The target is a bacterial HTH GntR-type domain-containing protein, or possibly one domain of it: MNSNNTENKKILRASLAYEMLKTAIEKRQFQPGQQLVEVELCEWLDMSRTPIREALSRLRAEGLVEYYPARGYVVSTFSYEKFKQIYEAIEALEGMLAYLLAIDHSNPEFDGVREAVIAMERAAIEKNWDAWLVADTKYHTQMYNCCSNEYILRELEILSKPSQQVRIMITRTYIDKEQSTKEHRAVYDAIVEGDREKARTLAQKHYNRVRRDVLEFLRTYNI

The starting design is a 63-residue minibinder: MSDFFDDILKNVKKFLRELFNDLLNEEEDDEDDSSNEEEFEKLLEEVTDWVKKRMEKFRRRRR

Here is the predicted structure of the unmutated complex.
Amino acid sequence: MNSNNTENKKILRASLAYEMLKTAIEKRQFQPGQQLVEVELCEWLDMSRTPIREALSRLRAEGLVEYYPARGYVVSTFSYEKFKQIYEAIEALEGMLAYLLAIDHSNPEFDGVREAVIAMERAAIEKNWDAWLVADTKYHTQMYNCCSNEYILRELEILSKPSQQVRIMITRTYIDKEQSTKEHRAVYDAIVEGDREKARTLAQKHYNRVRRDVLEFLRTYNI
Amino acid sequence: MSDFFDDILKNVKKFLRELFNDLLNEEEDDEDDSSNEEEFEKLLEEVTDWVKKRMEKFRRRRR
Repeated sequence: MNSNNTENKKILRASLAYEMLKTAIEKRQFQPGQQLVEVELCEWLDMSRTPIREALSRLRAEGLVEYYPARGYVVSTFSYEKFKQIYEAIEALEGMLAYLLAIDHSNPEFDGVREAVIAMERAAIEKNWDAWLVADTKYHTQMYNCCSNEYILRELEILSKPSQQVRIMITRTYIDKEQSTKEHRAVYDAIVEGDREKARTLAQKHYNRVRRDVLEFLRTYNI
Repeated sequence: MSDFFDDILKNVKKFLRELFNDLLNEEEDDEDDSSNEEEFEKLLEEVTDWVKKRMEKFRRRRR
């Protein structure tokens, strides 16, 4: 006997609520700091509290909403201090990711990292910054695909989501991409050499520079 | 607003395709491909209609 449609409908409702709320947050239909009142969400989405609470719990786990005892769920805000703390954590975890890849880079997806570094170097020589951004995205995606530690990967994905749009904008307009190219090459070479401590140190140094530049951008433009 | 609606539809369609593919992998054997595609299209239509109704209600509340 197959599982009944009732269980599939419960899974579907919670996932639909999640997608609706996440998109509304990302598109600023719900503003940072805005309270998300459960009864209003239930009415809007025509759902019971259970799927709404499951969706909010998932969004909270991903850092897109926060919960306060007196206020309930609130769309996450990005302050200078919050962004600083997020990037301190990212720096540490990205260092460990590079460390682990230096120990074991046998995953076939690692070829994609090499290809991205080469494409990034070509794009930098040609001053093709759109192609550079594509290569940079591929570099990071393929590094994550090769991550053998599911807990590091999960935390990196959670920490990265709230800042993604700001990070992309700052990278496009503010970050020294020629320097980032050299830094990614150096990390890649250390990984291939199997030098785990060098890979970790170089990755952390790169993210330290990016963190500094992002924080300067935020201070300058009062975001 | 149309950008928000379009993005919701894209995200929901992507999710539904992934969900449906997962269910098909668990319930192989004895079903033909045209029957499974019909079931997906029916589900997609129902969810798309539900999304449209939610968006209409969302716009009314913002007035």

The site combines a helical stretch of the target from L12 to K27, loop residues Q29 and F30, and a second stretch from E40 to M47. The binder's first helix lies mainly along the first stretch, while its second helix reaches across to the rest. All the complexes here are modelled, so both the structures and the binding outcomes are predictions rather than measurements. Each round edits the template, meaning the best design so far, and is compared with it.

Q: How would you evaluate the effect of M55→G on the binder's affinity for the target?

A: Predicted affinity decreases. Binder M55, in the second helix, only grazes target W44, yet glycine leaves the binder without a reliably modelled pose. So faint a contact hardly explains this; flexible glycine may instead destabilize the helix.

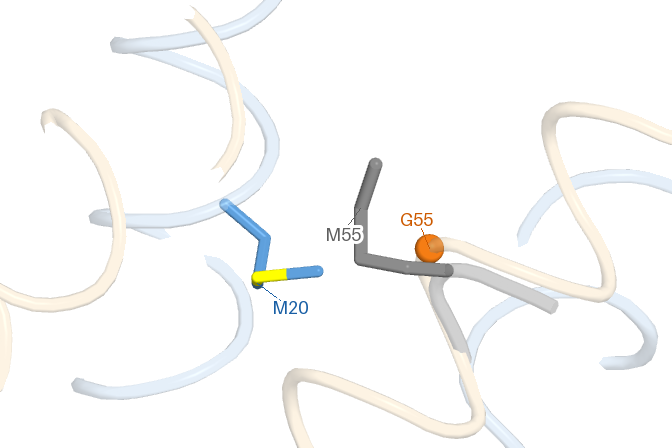
M55→G near target M20, with the old side chain gray, the new one orange and target residues blue. Throughout, dashed lines are the polar contacts of just the one model drawn; the description keeps to bonds found in a majority of the models.

Q: What happens to affinity when K57→M is introduced?

A: Predicted affinity holds steady, and the template stays. Binder K57, in the second helix, hydrogen-bonds to the backbone of target E43 and rests against E43 and W44. Methionine keeps only the W44 contact, suggesting that the hydrogen bond is dispensable.

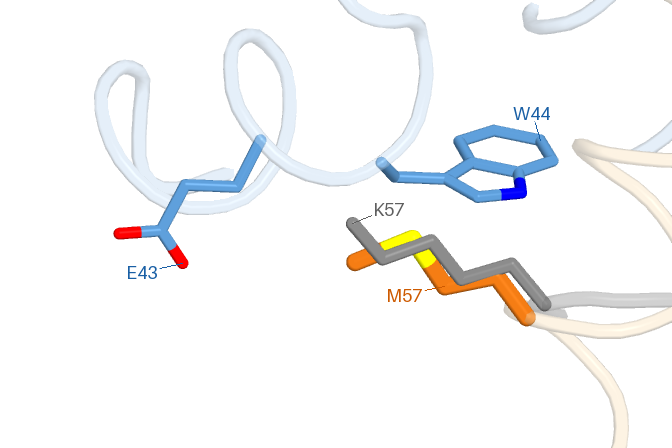
K57→M with target E43 and W44.

Q: Following L43→P, how does the binder compare with the template?

A: It is predicted to bind worse. Binder L43 just brushes target L12, and proline makes no lasting contact. Proline cannot donate a backbone hydrogen bond, so distortion of the second helix is a more plausible cause than the lost touch.

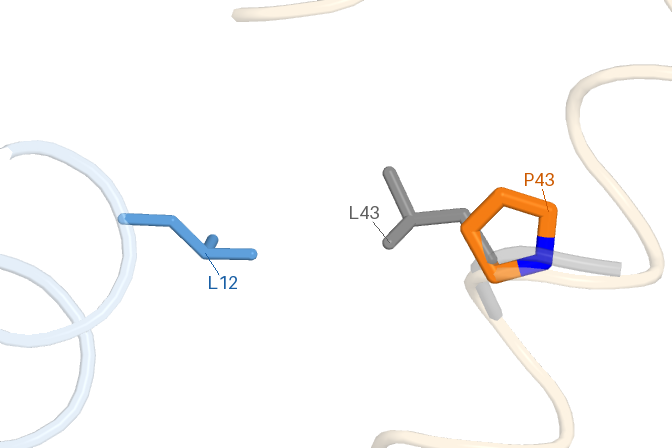
L43→P with target L12.

Q: What's the likely effect of F4→I together with D7→S?

A: A predicted loss in binding. In the first helix, binder F4 covers target T23, A24, K27 and Q29, whereas the smaller isoleucine reaches only K27 and Q29. Serine gives up D7's salt bridge to target K27, scarcely reaching that residue or T23. Binder W50 also loses its hydrogen bond to the backbone of target L45. Either edit could be responsible.

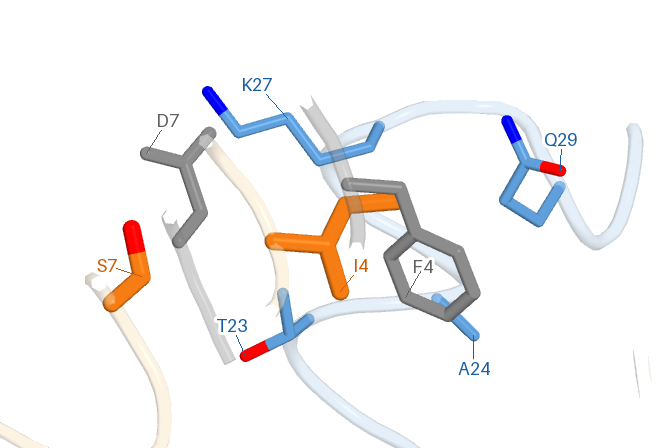
F4→I and D7→S with target T23, A24, K27 and Q29.

Q: How would you evaluate the effect of K57→P on affinity?

A: Predicted affinity decreases sharply. Where lysine met target E43 and W44, proline yields no dependable pose. Since methionine was tolerated here, the likely problem is a broken helix rather than the missing charge.

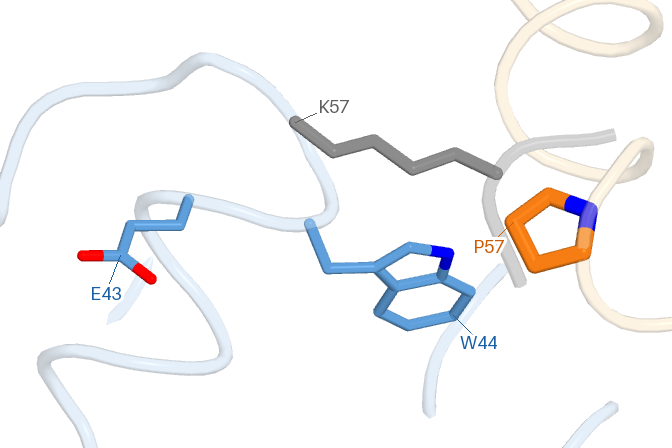
K57→P with target E43 and W44.

Q: What happens to affinity when I8→M is introduced?

A: Predicted affinity rises, and this design becomes the template. Both side chains sit against target M20 and T23. Further along the first helix, binder F15 gains contacts with target L16 and E19, while binder V12 loses its contact with L16. Unbranched, flexible methionine may let the helix settle more comfortably on this surface.

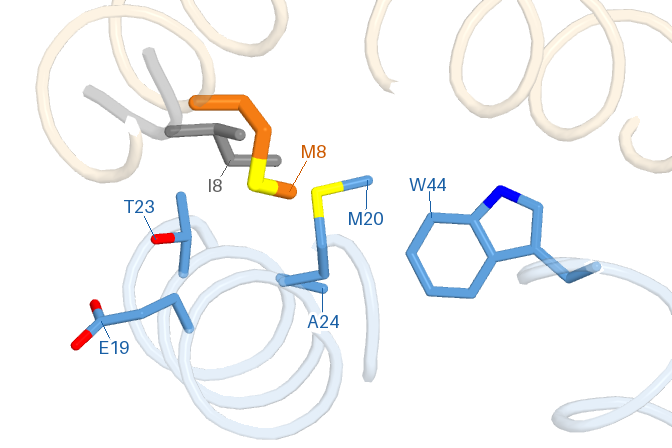
I8→M with target E19, M20, T23, A24 and W44.

Q: Following R54→K, how does the binder compare with the template?

A: It is predicted to bind worse. Binder R54, in the second helix, lies against target M20, W44, L45 and D46. It makes one hydrogen bond to W44 through its own backbone and another to W44's backbone. Lysine retains only the first bond and the L45 contact, and binder W50 loses its bond to L45. The charge is unchanged, so arginine's reach and broad, hydrogen-bonding tip seem to matter.

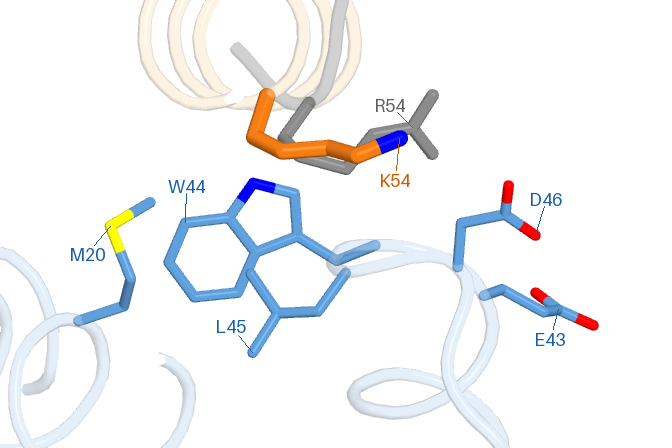
R54→K with target M20, E43, W44, L45 and D46.

Q: What's the likely effect of R61→S?

A: No real change in predicted binding, so the template stands. Binder R61, near the end of the second helix, formed a salt bridge with target E40 in the starting model but now only skims E40 and E43. Serine has no persistent contact, and apparently there was little to lose.

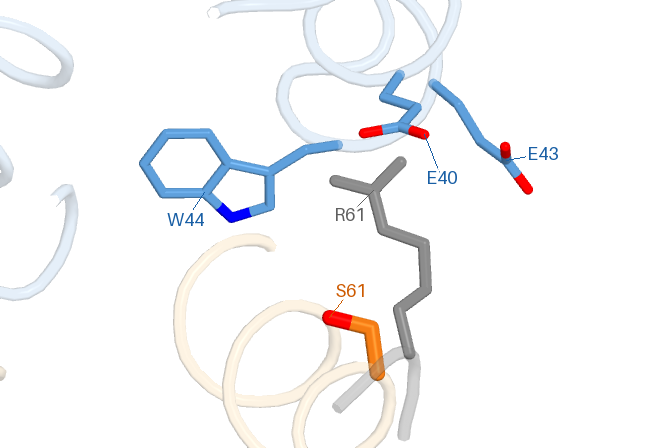
R61→S with target E40, E43 and W44.

Q: How would you evaluate the combined effect of W50→V and R54→I?

A: Predicted affinity decreases steeply, and no trustworthy pose emerges. Binder W50 spans hydrophobic target L16, M20, L45 and M47 and hydrogen-bonds to the L45 backbone; R54 engages target M20 and W44 through D46 one helical turn later. Both replacements are shorter and lack side-chain hydrogen-bond donors. This round cannot separate their effects.

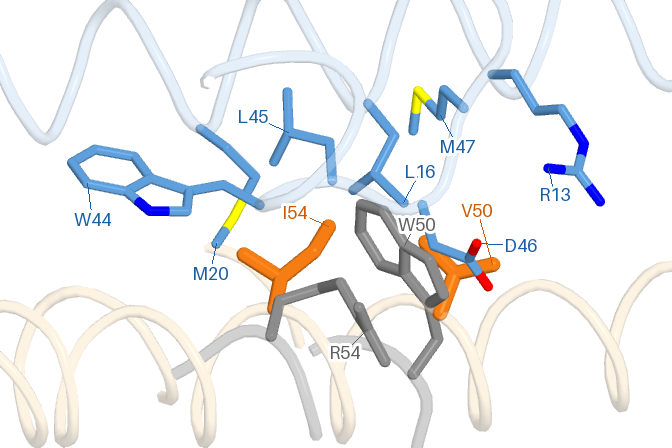
W50→V and R54→I with target R13, L16, M20, W44, L45, D46 and M47.

Q: What happens to affinity when W50→V is introduced alone?

A: Predicted affinity falls steeply, again with the pose uncertain. This edit therefore suffices for a large loss. Valine is hydrophobic, but presumably too small to replace tryptophan's ring across target L16, M20, L45 and M47, and its side chain cannot bond to the L45 backbone.

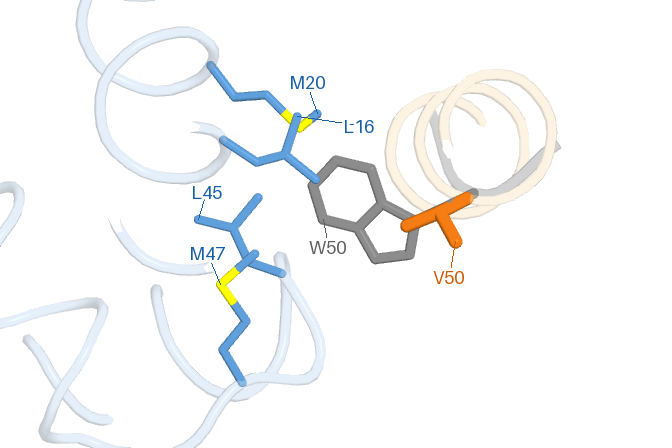
W50→V with target L16, M20, L45 and M47.

Q: Following F15→Y and K57→R, how does the binder compare with the template?

A: It is predicted to bind worse. Binder F15 touches target L12, S15, L16 and E19. Tyrosine adds a hydrogen bond to S15 and keeps E19, but loses both leucines. Arginine at binder position 57 keeps the bond to target E43's backbone and the W44 contact, while packing against E43 disappears. Trading hydrophobic contact for a polar bond may be costly, though neither edit is tested alone.

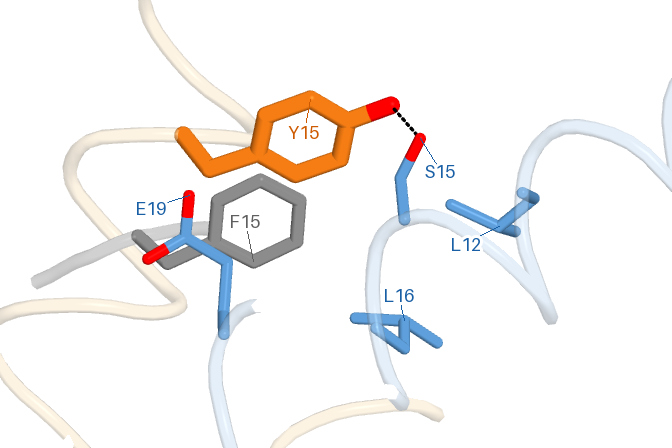
F15→Y with target L12, S15, L16 and E19.

Q: What's the likely effect of F58→L?

A: A large predicted loss in binding. Binder F58, in the second helix, nestles against target Q29, F30 and W44. Leucine keeps the two aromatic partners but loses Q29. The size of the drop suggests that a broad, flat ring fills this aromatic corner much better than a branched chain does.

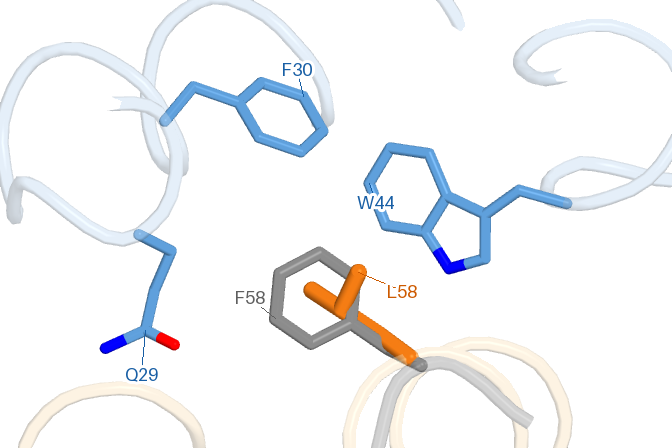
F58→L with target Q29, F30 and W44.

Q: How would you evaluate the effect of D7→E on affinity?

A: There is no discernible effect on predicted affinity, and the template is kept. Binder D7's salt bridge to target K27 gives way to simple packing of the longer glutamate against T23 and K27. The bridge looks replaceable, at least when the negative charge remains.

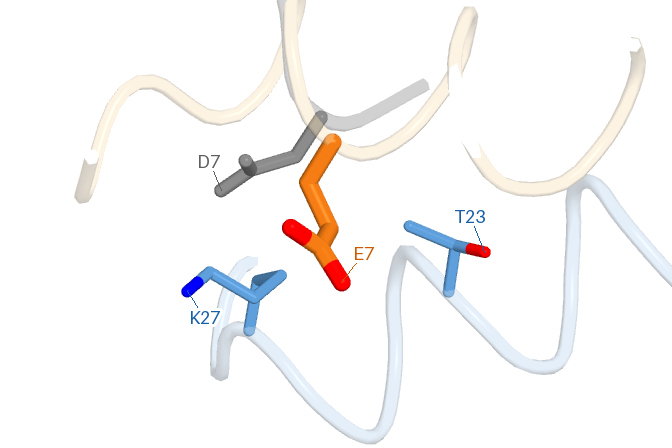
D7→E with target T23 and K27.

Q: What happens to affinity when R61→M and R62→W are introduced together?

A: Predicted affinity rises, and both edits join M8 in the template. Binder R61 was hardly engaged, whereas methionine lies against target E40, E43 and W44. Binder R62 hydrogen-bonded to the side chain and backbone of target Q29; tryptophan instead contacts F30, E40, L41 and W44. Binder K57 swaps its hydrogen bond to target E43's backbone for a salt bridge with E43. Wider nonpolar coverage plausibly explains the gain, but neither edit can be credited separately.

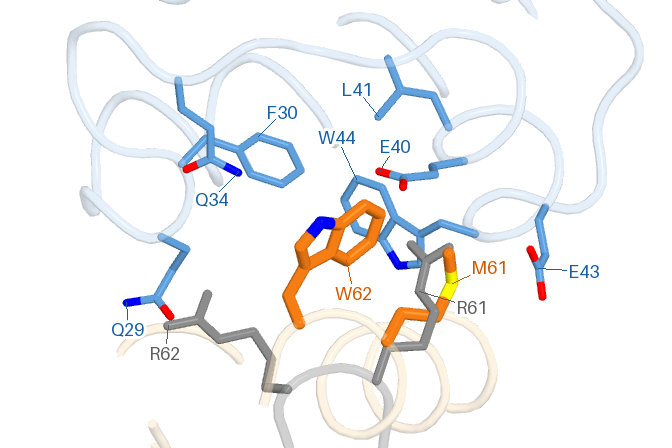
R61→M and R62→W with target Q29, F30, Q34, E40, L41, E43 and W44.

Q: Following E27→L and W50→G, how does the binder compare with the template?

A: It is predicted to bind far worse. Binder E27, in a loop, only brushes target M1, and leucine holds no contact. Glycine forfeits all of W50's contacts with target L16, M20, L45 and M47, and the contacts of binder V12, F15, R54 and K57 shift. Given the valine result, losing tryptophan is the probable cause, although the loop edit may contribute.

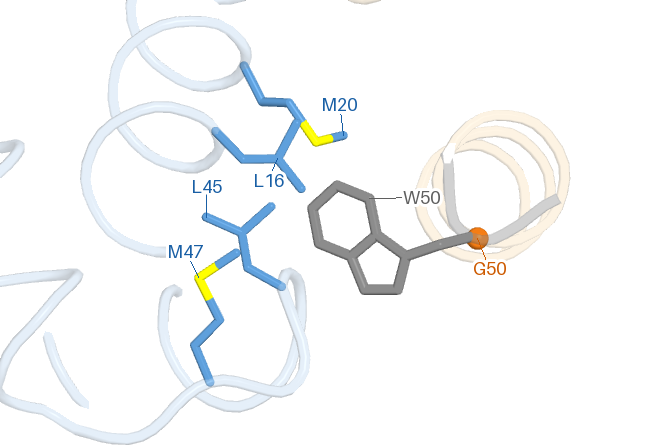
W50→G with target L16, M20, L45 and M47.

Q: What's the likely effect of E39→A?

A: No real change in predicted binding, and the edit is not kept. Neither glutamate nor alanine at this position in the second helix stays in touch with the target, and both suit a helix.

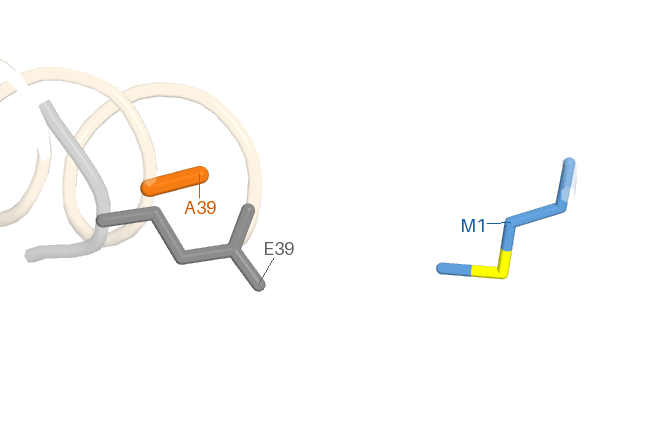
E39→A with target M1.

Q: How would you evaluate the combined effect of L19→A and D30→R?

A: Predicted affinity is about the same, so the template stays. Alanine loses binder L19's glancing contact with target L12. Binder position 30, in a loop, makes no stable contact with either charge. Both positions appear peripheral.

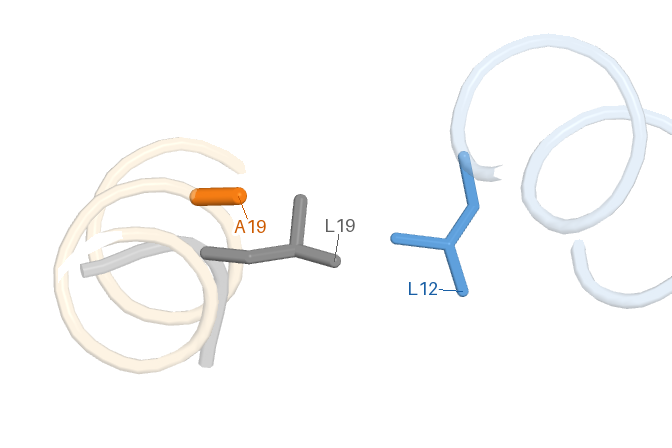
L19→A with target L12.

The best design overall carries I8→M, R61→M and R62→W. It has a confidently modelled interface and is predicted to bind far better than the starting design: MSDFFDDMLKNVKKFLRELFNDLLNEEEDDEDDSSNEEEFEKLLEEVTDWVKKRMEKFRRMWR

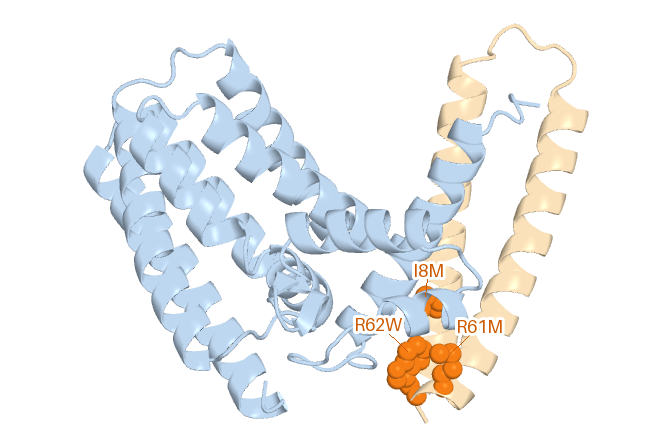
The final complex, with the target pale blue, the binder pale orange and side chains that differ from the start as orange spheres.

The predictions favor a binder that covers this target's nonpolar surfaces with large side chains. The clearest requirements are binder W50 over target L16, M20, L45 and M47, binder F58 beside target F30 and W44, and arginine rather than lysine at binder position 54, bonding to target W44. Binder M61 and W62, as a pair, extend the coverage around that same tryptophan.

On the first helix, the models prefer methionine at position 8, against target M20 and T23. Binder F4 and F15 look worth keeping, though each was changed only alongside another residue. Position 7 accepts either acid, and position 57 tolerates methionine. The predictions argue against shrinking the aromatic anchors or placing proline or glycine in the second helix, and show little to gain from the peripheral edits tried.